# Mutating a minibinder against a flavin reductase family protein

Target, a flavin reductase family protein from Alphaproteobacteria: MSSSQSFRDAMSLYPTGVTVVTAYHDGKAYGITANSFASVSLEPPLVLWSVSRAAGRADIFRNAMSFAICFLSKDQADIAQHCAENDGLPAGQWSENRYGFPVIDGACVVLDCRQHAIHPGGDHDIIVGEVVGITVNDGAGALTFHRRDYGRLD

Starting binder, an 89-residue minibinder: SEEEEEEENSKKEYKRLKRVLKNFEEAYEEFLENGLDEESEKEVEEFYELSELQMLNVIRTGPKKLRKKVIKLLKKMLKIKKKFLKKKQ

Structure prediction before any mutation:
């Protein structure tokens, strides 16, 4: 087993939530599934996620001054899979919020973010966002990712 | 064609940002109607910040013709922000 395979195997044992990070680019809404989300700071309110430099969408998110982070709810594994495999958002399952952000309908939390900083992280870029808007849909539960499988918390 | 797609995408972006401006204008009107209360004040502040981000993102990355149109939208927002800041005092 290569050292890369051993690393990925170990990382798969750390359970996470699942997000879709969204942004507009040239009139089209894009999304990318990420489980690398973490909170960073309370004051100012900062969060992070990372994007692979090899991803075709990487430039869109590296250059987005505004983006949303959508915590997927317990019933949204299909959306997570779609945004892992496709650049665009799934038809009929996202909308423009009143601030003009593209957001996943039914997500349990939406964070409207301003890009705060980007840091190199090996083969990824670490994107830090300042949270400027929060929407919570309490009772939607949470989608999880563990052992390379989607799970759920009520 | 690529030219037709770019023009259609620019029209979509401009329409989106016009909606954002309209929603910001409505938030300001509500602030005035609610007697300049603290809750409406916070709403206007948040709306301006988020709306400005949308405008600046397109200004930085969009086609030249679209950028010119969006700069005009941003100028309208700035005029409203100036009025808001005066009433806040």
């Amino acid at each position: 087993m290569s050292s890369s395979q051993s690393f990925r195997d170990a990382m798969s044992l750390y359970p996470t939530g699942v997000t879709v990070v969204t942004a507009y680019h040239d009139g089209k809404a894009y999304g990318i599934t990420a489980n690398s989300f973490a909170s960073v700071s309370l004051e100012p309110p900062l969060v992070l996620w990372s994007v692979s430099r090899a991803a075709g969408r990487a430039d869109i998110f590296r250059n987005a001054m505004s983006f949303a982070i959508c915590f997927l709810s317990k019933d949204q594994a299909d959306i997570a899979q779609h945004c892992a495999e496709n650049d665009g958002l799934p038809a009929g399952q996202w909308s423009e919020n009143r601030y003009g952000f593209p957001v996943i309908d039914g997500a349990c939390v939406v964070l409207d973010c301003r890009q705060h900083a980007i840091h190199p992280g090996g083969d990824h870029d670490i994107i830090v966002g300042e949270v400027v808007g929060i929407t919570v849909n309490d009772g939607a539960g949470a989608l999880t990712f563990h052992r390379r499988d989607y799970g759920r918390l009520d | 064609s690529e030219e037709e797609e770019e023009e259609e995408n620019s029209k979509k972006e401009y329409k989106r940002l016009k909606r954002v401006l309209k929603n910001f204008e409505e938030a300001y009107e509500e602030f005035l109607e609610n007697g300049l209360d603290e809750e409406s004040e916070k709403e206007v502040e948040e709306f301006y910040e988020l709306s400005e981000l949308q405008m600046l993102n397109v200004i930085r990355t969009g086609p030249k013709k679209l950028r010119k149109k969006v700069i005009k939208l941003l100028k309208k927002m700035l005029k409203i922000k100036k009025k808001f800041l005066k009433k806040k005092q």

The site lay mostly on strands and loops of the target. Binder helix 1 ran past target Y24 to G27 and E96 to G100. Helix 2 covered a hydrophobic patch of target Y99, F101 and V132, and also reached the charged R98 and R114 and the stretch from N63 to S66. All structures and outcomes here were computed from predictions of the binding interface, and none was measured.

## 1. R16S, E49F, R60L

In the starting binder, R16 lay against target Y24 and E96 and hydrogen-bonded to the G100 backbone. Binder E49 formed a salt bridge with target R114, close to V132 and E130, while R60 bonded to the target's N63 backbone and touched M65. Set against the starting design, this mutant was predicted to be a far weaker binder, and it was dropped.

S16 kept only a hydrogen bond to target E96, F49 rested on R114 and V132, and L60 touched M65 without bonding to N63. Losing the reach and hydrogen bonds of the arginines may have been costly, though the three effects could not be separated.

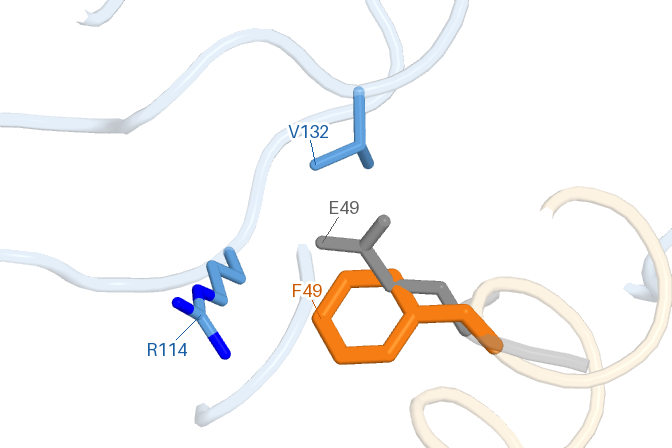
Binder E49F beside target R114 and V132, with the old side chain gray, the new one orange and target residues blue. Here and below, any dashes link polar atoms that lie close in one sampled model; the text goes by what most predictions agree on, which may be fewer bonds.

## 2. E13D, F47L, N57D

Binder E13 touched target D26 and G27 and bonded to the G27 backbone. F47 leaned on target R98 and Y99, and N57 bonded to the M65 backbone. Of the starting design and this mutant, the better predicted binder was the mutant, which became the running best.

D13 kept the G27 bond and L47 kept the same neighbors. D57 added hydrogen bonds to the backbone and side chain of target S66. A carboxylate accepts hydrogen bonds on both oxygens, which plausibly suited this run of donors, although N57D was not tested alone.

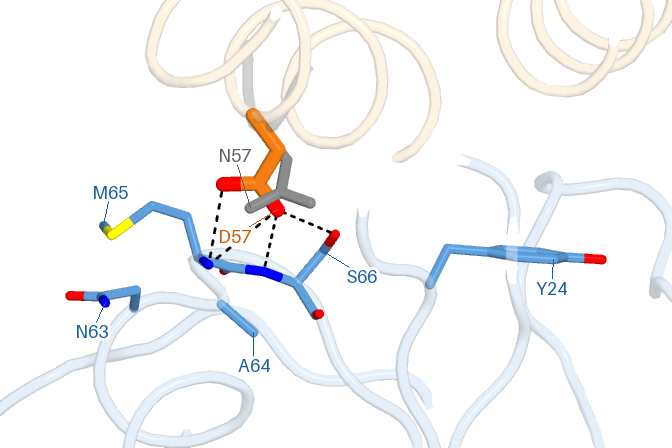
Binder N57D with target Y24, N63, A64, M65 and S66.

## 3. L47E, L50F

Binder L47 sat against target R98 and Y99, and L50 nestled among Y99, F101, D112 and V132. In the model, this mutant's binding underperformed the running best by a wide margin, so both leucines stayed.

E47 gained a salt bridge to target R98, but F50 no longer met F101 or D112, and binder E49 and Q54 lost some packing. The rigid ring may have fitted poorly where leucine had sat, and a charge next to the hydrophobic patch may have added to the cost.

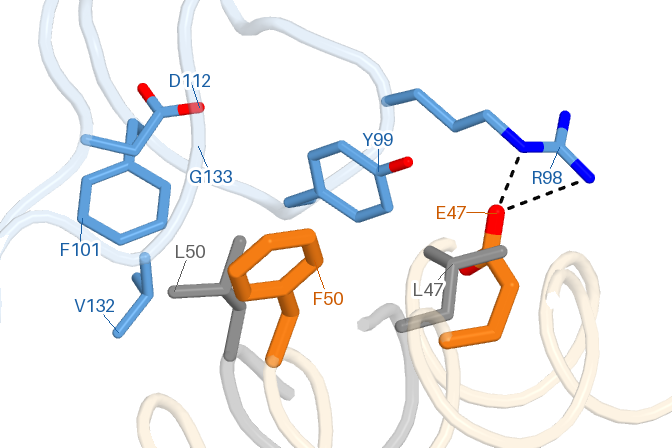
Binder L50F and L47E with target R98, Y99, F101, D112 and V132.

## 4. E43A, E46F

On binder helix 2, E43 paired with target R98, while E46 only grazed Y99 and V132. This mutant was expected to show weaker binding than the running best and was not kept.

A43 had no lasting contact with the target, and F46 engaged Y99 and V132 no better than the glutamate had. The likely explanation was a salt bridge given up with no new packing in return.

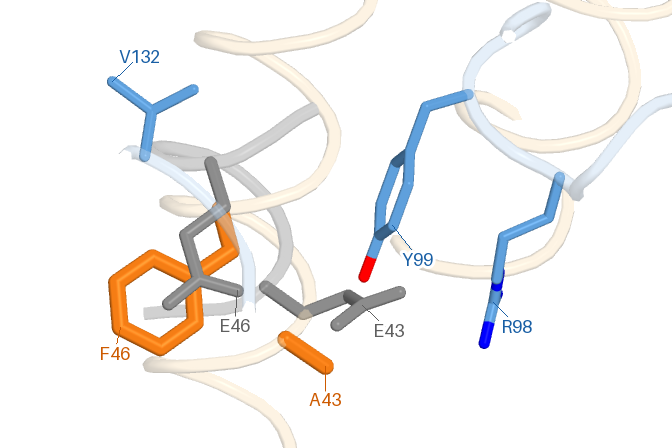
Binder E46F and E43A with target R98, Y99 and V132.

## 5. D13E, Q54S

Binder D13 bonded to the backbone of target G27. Q54 bonded to target S66 and lay over G100 and F101. The prediction was that these mutations would compromise binding, and the running best stood.

E13 regained its original contact with target D26. S54 bonded to the Y99 backbone but lost the glutamine's contacts. A small polar group may have been a poor neighbor for F101, or the reversion at 13 may have undone part of the earlier gain.

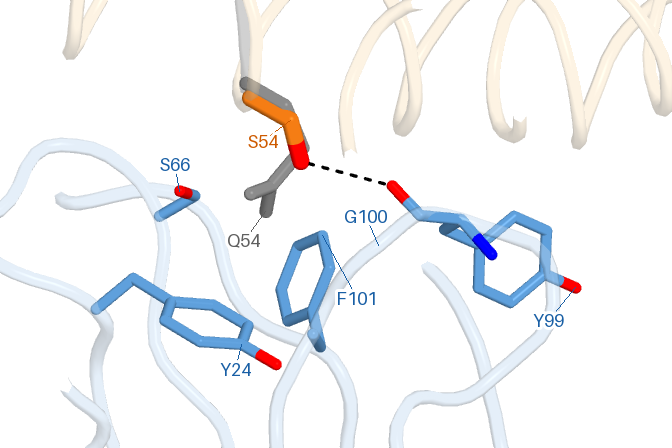
Binder Q54S with target Y24, S66, Y99, G100 and F101.

## 6. E46Q, L53A

Binder E46 was still at the fringe of target Y99 and V132, and L53 rested on R114. The modelled interaction with the target benefited, and this mutant became the running best.

Q46 hydrogen-bonded to target Y99 and to the backbone of V132, while A53 settled against S66. Binder D57 also reached target A64, although E49 lost its salt bridge to R114. An amide can donate hydrogen bonds where a carboxylate cannot, and alanine may have let the helix sit closer. Either change, or both, could have brought the gain.

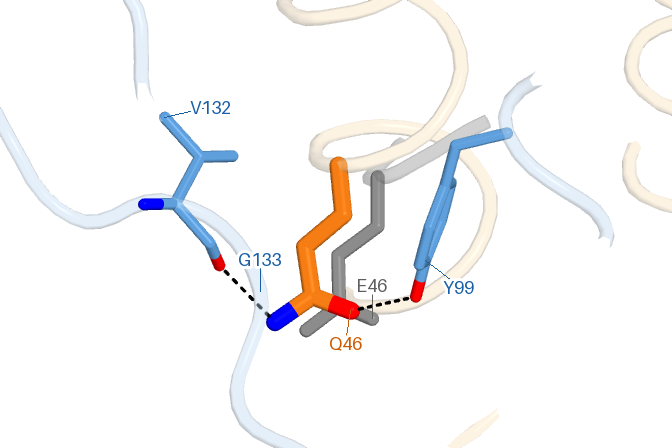
Binder E46Q with target Y99, V132 and G133.

## 7. N23L, E43G, A53Q

Binder N23 bonded to the backbone of target R98, E43 paired with its side chain, and A53 touched S66. Compared with the running best, this mutant was computed to be a much weaker binder and was discarded.

Neither L23 nor G43 held on to R98. Q53 reached target M65 and R114, while binder Q46 lost its bond to Y99 and L50 its contact with D112. Releasing R98, placing a flexible glycine in a helix and restoring bulk at 53 could each have contributed.

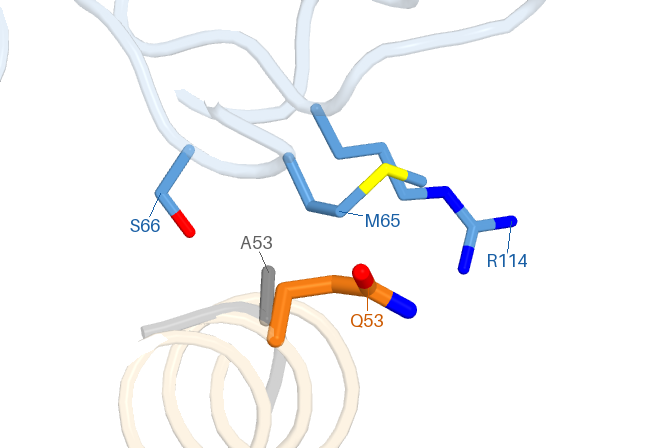
Binder A53Q with target M65, S66 and R114.

## 8. L47Y, R60K

Binder L47 touched target Y99, and R60 bonded to the N63 backbone. Between this mutant and the running best, the prediction favored the running best, which was retained.

Y47 spanned target R98 and Y99, but K60 only brushed N63 and M65. The links from binder E43 to target R98 and from binder Q46 to target Y99 also disappeared. These polar losses probably outweighed any extra contact from the ring.

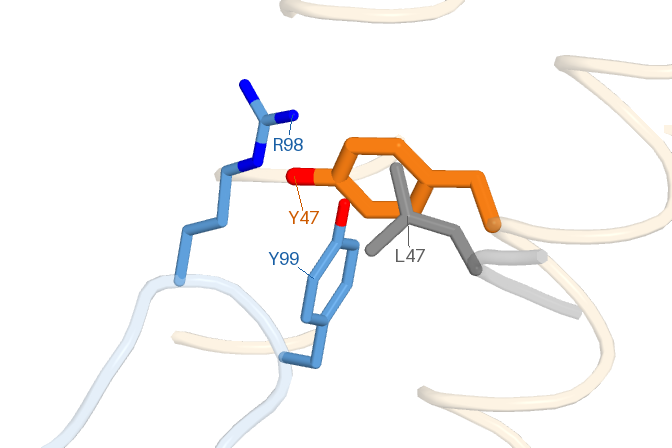
Binder L47Y with target R98 and Y99.

## 9. E49I, Q54A, K81Y

Binder E49 lay against target R114 and V132, near the like charge of E130. Q54 by now bonded to the target's Y99 backbone and touched F101, while K81, on helix 3, had no regular partner on the target. This mutant outperformed the running best in predicted binding and replaced it.

I49 kept the contacts with R114 and V132 without placing a negative charge near E130, a plausible source of the gain. A54 made only glancing contact, but binder R16 engaged target G100 and L50 reached C113, suggesting a closer fit. Y81 did not engage the target. The individual contributions remained unresolved.

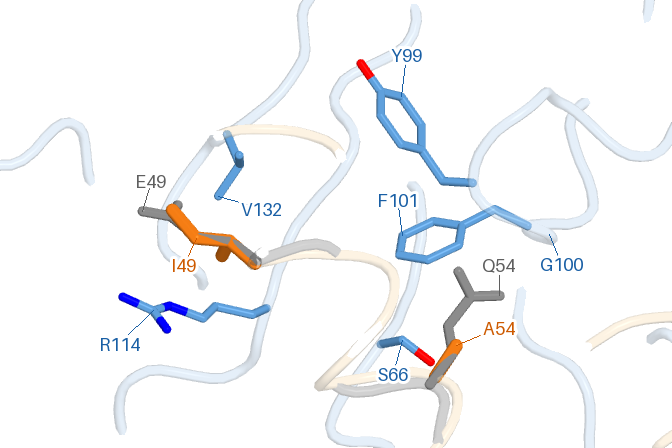
Binder Q54A and E49I with target S66, Y99, F101, R114 and V132.

## 10. R16D, R19K, L47W

Binder R16 lay across target Y24, E96 and G100, R19 formed a salt bridge with E96, and L47 touched Y99. Far weaker binding than the running best was expected of this mutant, and it was set aside.

The binder could not be placed reliably on the target, so there were no new contacts to interpret. A short, negative aspartate near target E96 would probably be repelled, though the other mutations may also have mattered.

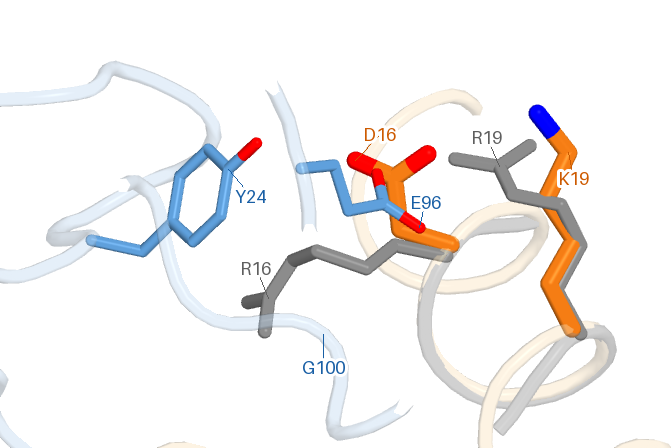
Binder R16D and R19K, laid onto the earlier design's pose, with target Y24, E96 and G100.

## 11. D13S, Q46F, R60I

Binder D13, Q46 and R60 bonded to the target backbone at G27, V132 and N63 respectively, and Q46 also bonded to Y99. With these mutations, binding was predicted to be severely compromised, so none was carried forward.

S13 preserved the G27 bond. F46 touched V132 but made no hydrogen bonds, and I60 lost contact with the target. The damage probably came from putting nonpolar side chains where the target offered polar partners.

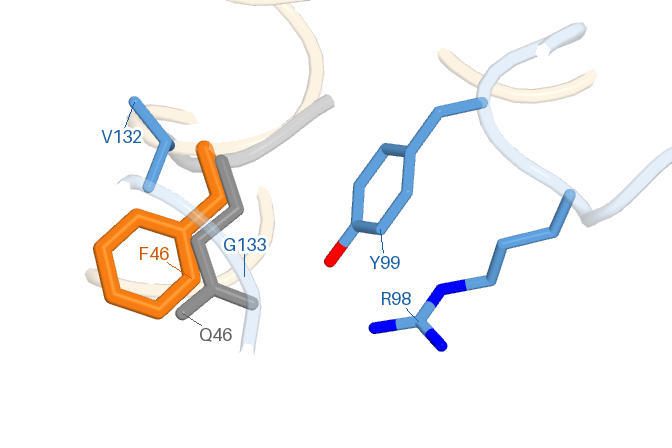
Binder Q46F with target R98, Y99, V132 and G133.

## 12. F31W, L47Y

Binder F31, on helix 1, made no consistent contact with the target, and L47 sat on Y99. The computed interaction was essentially unaffected, and the running best stayed.

W31 remained outside the interface. Y47 lay against target R98 and Y99 and hydrogen-bonded to R98. The contacts did not explain why that extra bond brought no gain.

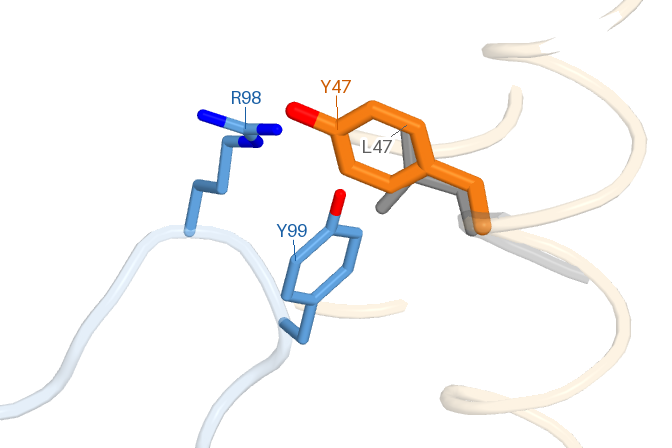
Binder L47Y beside target R98 and Y99.

## 13. R16M, R19M, R60W

Binder R16 bonded to the target's G100 backbone alongside Y24 and E96, R19 paired with E96, and R60 engaged N63 and M65. Set against the running best, this mutant was a far weaker binder in the prediction and was rejected.

No dependable bound arrangement emerged. Methionine keeps much of arginine's length but lacks its charge and hydrogen-bond donors, so the loss of polar contacts around target E96 was a plausible cause. The tryptophan at 60 could not be excluded.

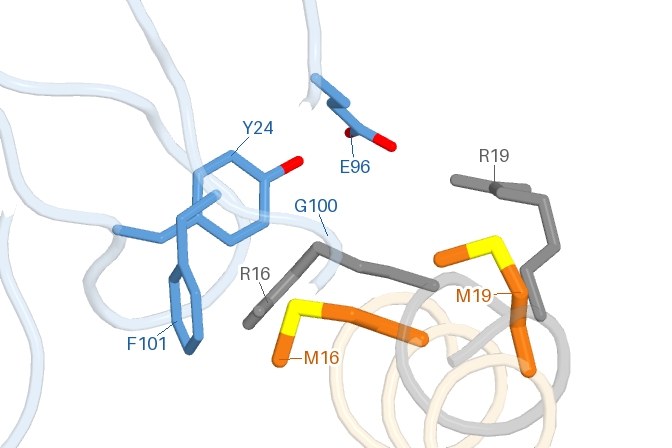
Binder R16M and R19M with target Y24, E96, G100 and F101.

## 14. L47Y, T61V

Binder L47 rested on target Y99, and T61 skimmed H25 and D26. Neither this mutant nor the running best was clearly the better predicted binder, so nothing changed.

Y47 again covered R98 and Y99, and V61 made no lasting contact. Position 47 seemed to have room for a ring without profiting from it, and the light contacts of T61 appeared dispensable.

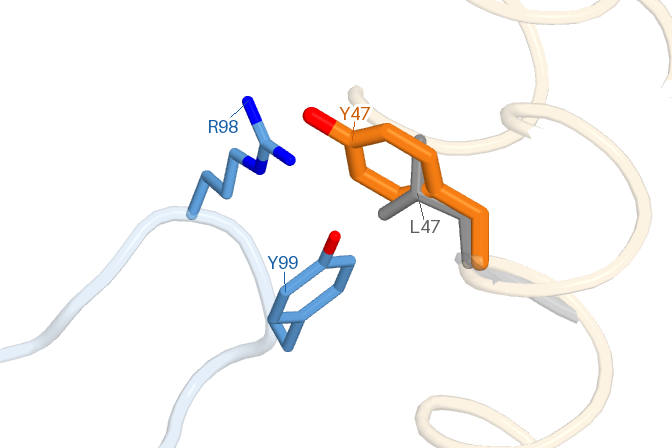
Binder L47Y shown with target R98 and Y99.

## 15. D37T, R60K

Binder D37 sat in a loop without a steady target partner, and R60 bonded to the target's N63 backbone and touched M65. This mutant's modelled binding roughly paralleled that of the running best, which was kept.

T37 stayed off the target, and K60 maintained the N63 bond. Lysine had missed that bond in mutant 8, on an earlier background, suggesting that it could stand in for arginine when the bond survived.

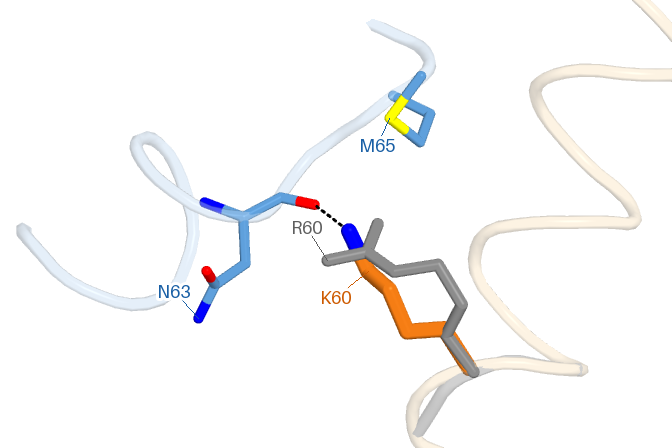
Binder R60K with target N63 and M65.

## The final design and what the target wants

The best design overall was mutant 9: SEEEEEEENSKKDYKRLKRVLKNFEEAYEEFLENGLDEESEKEVEQLYILSEAAMLDVIRTGPKKLRKKVIKLLKKMLKIYKKFLKKKQ

It carried E13D, E46Q, F47L, E49I, L53A, Q54A, N57D and K81Y. Its interface was modelled with confidence, and its predicted binding was far better than that of the starting design.

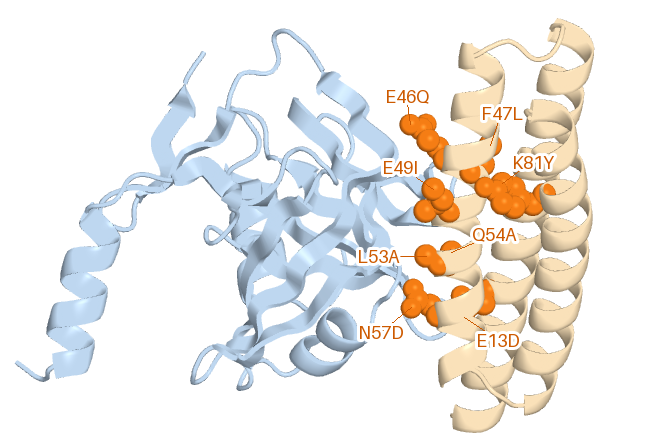
The whole final complex, with the target pale blue, the binder pale orange and side chains that differ from the start as orange spheres.

On binder helix 1, the predictions favored arginines at 16 and 19 facing target E96, with polar residues at 9, 13 and 23 to bond to the target backbone at D26, G27 and R98. On helix 2, they favored an aliphatic center: L50 on the target's Y99, F101 and V132 patch, I49 beside it, and leucine or tyrosine at 47. Alanines at 53 and 54 accompanied the gains. Around that center, they favored an acid at 43 for target R98, an amide at 46 for Y99 and V132, an aspartate at 57 for M65 and S66, and a long hydrogen-bond donor at 60 for N63.

The predictions disfavored mutants that removed binder R16 or E43, put phenylalanine at 46 or 50, or made position 60 hydrophobic. Because every mutant combined several mutations, these preferences are inferences from combinations.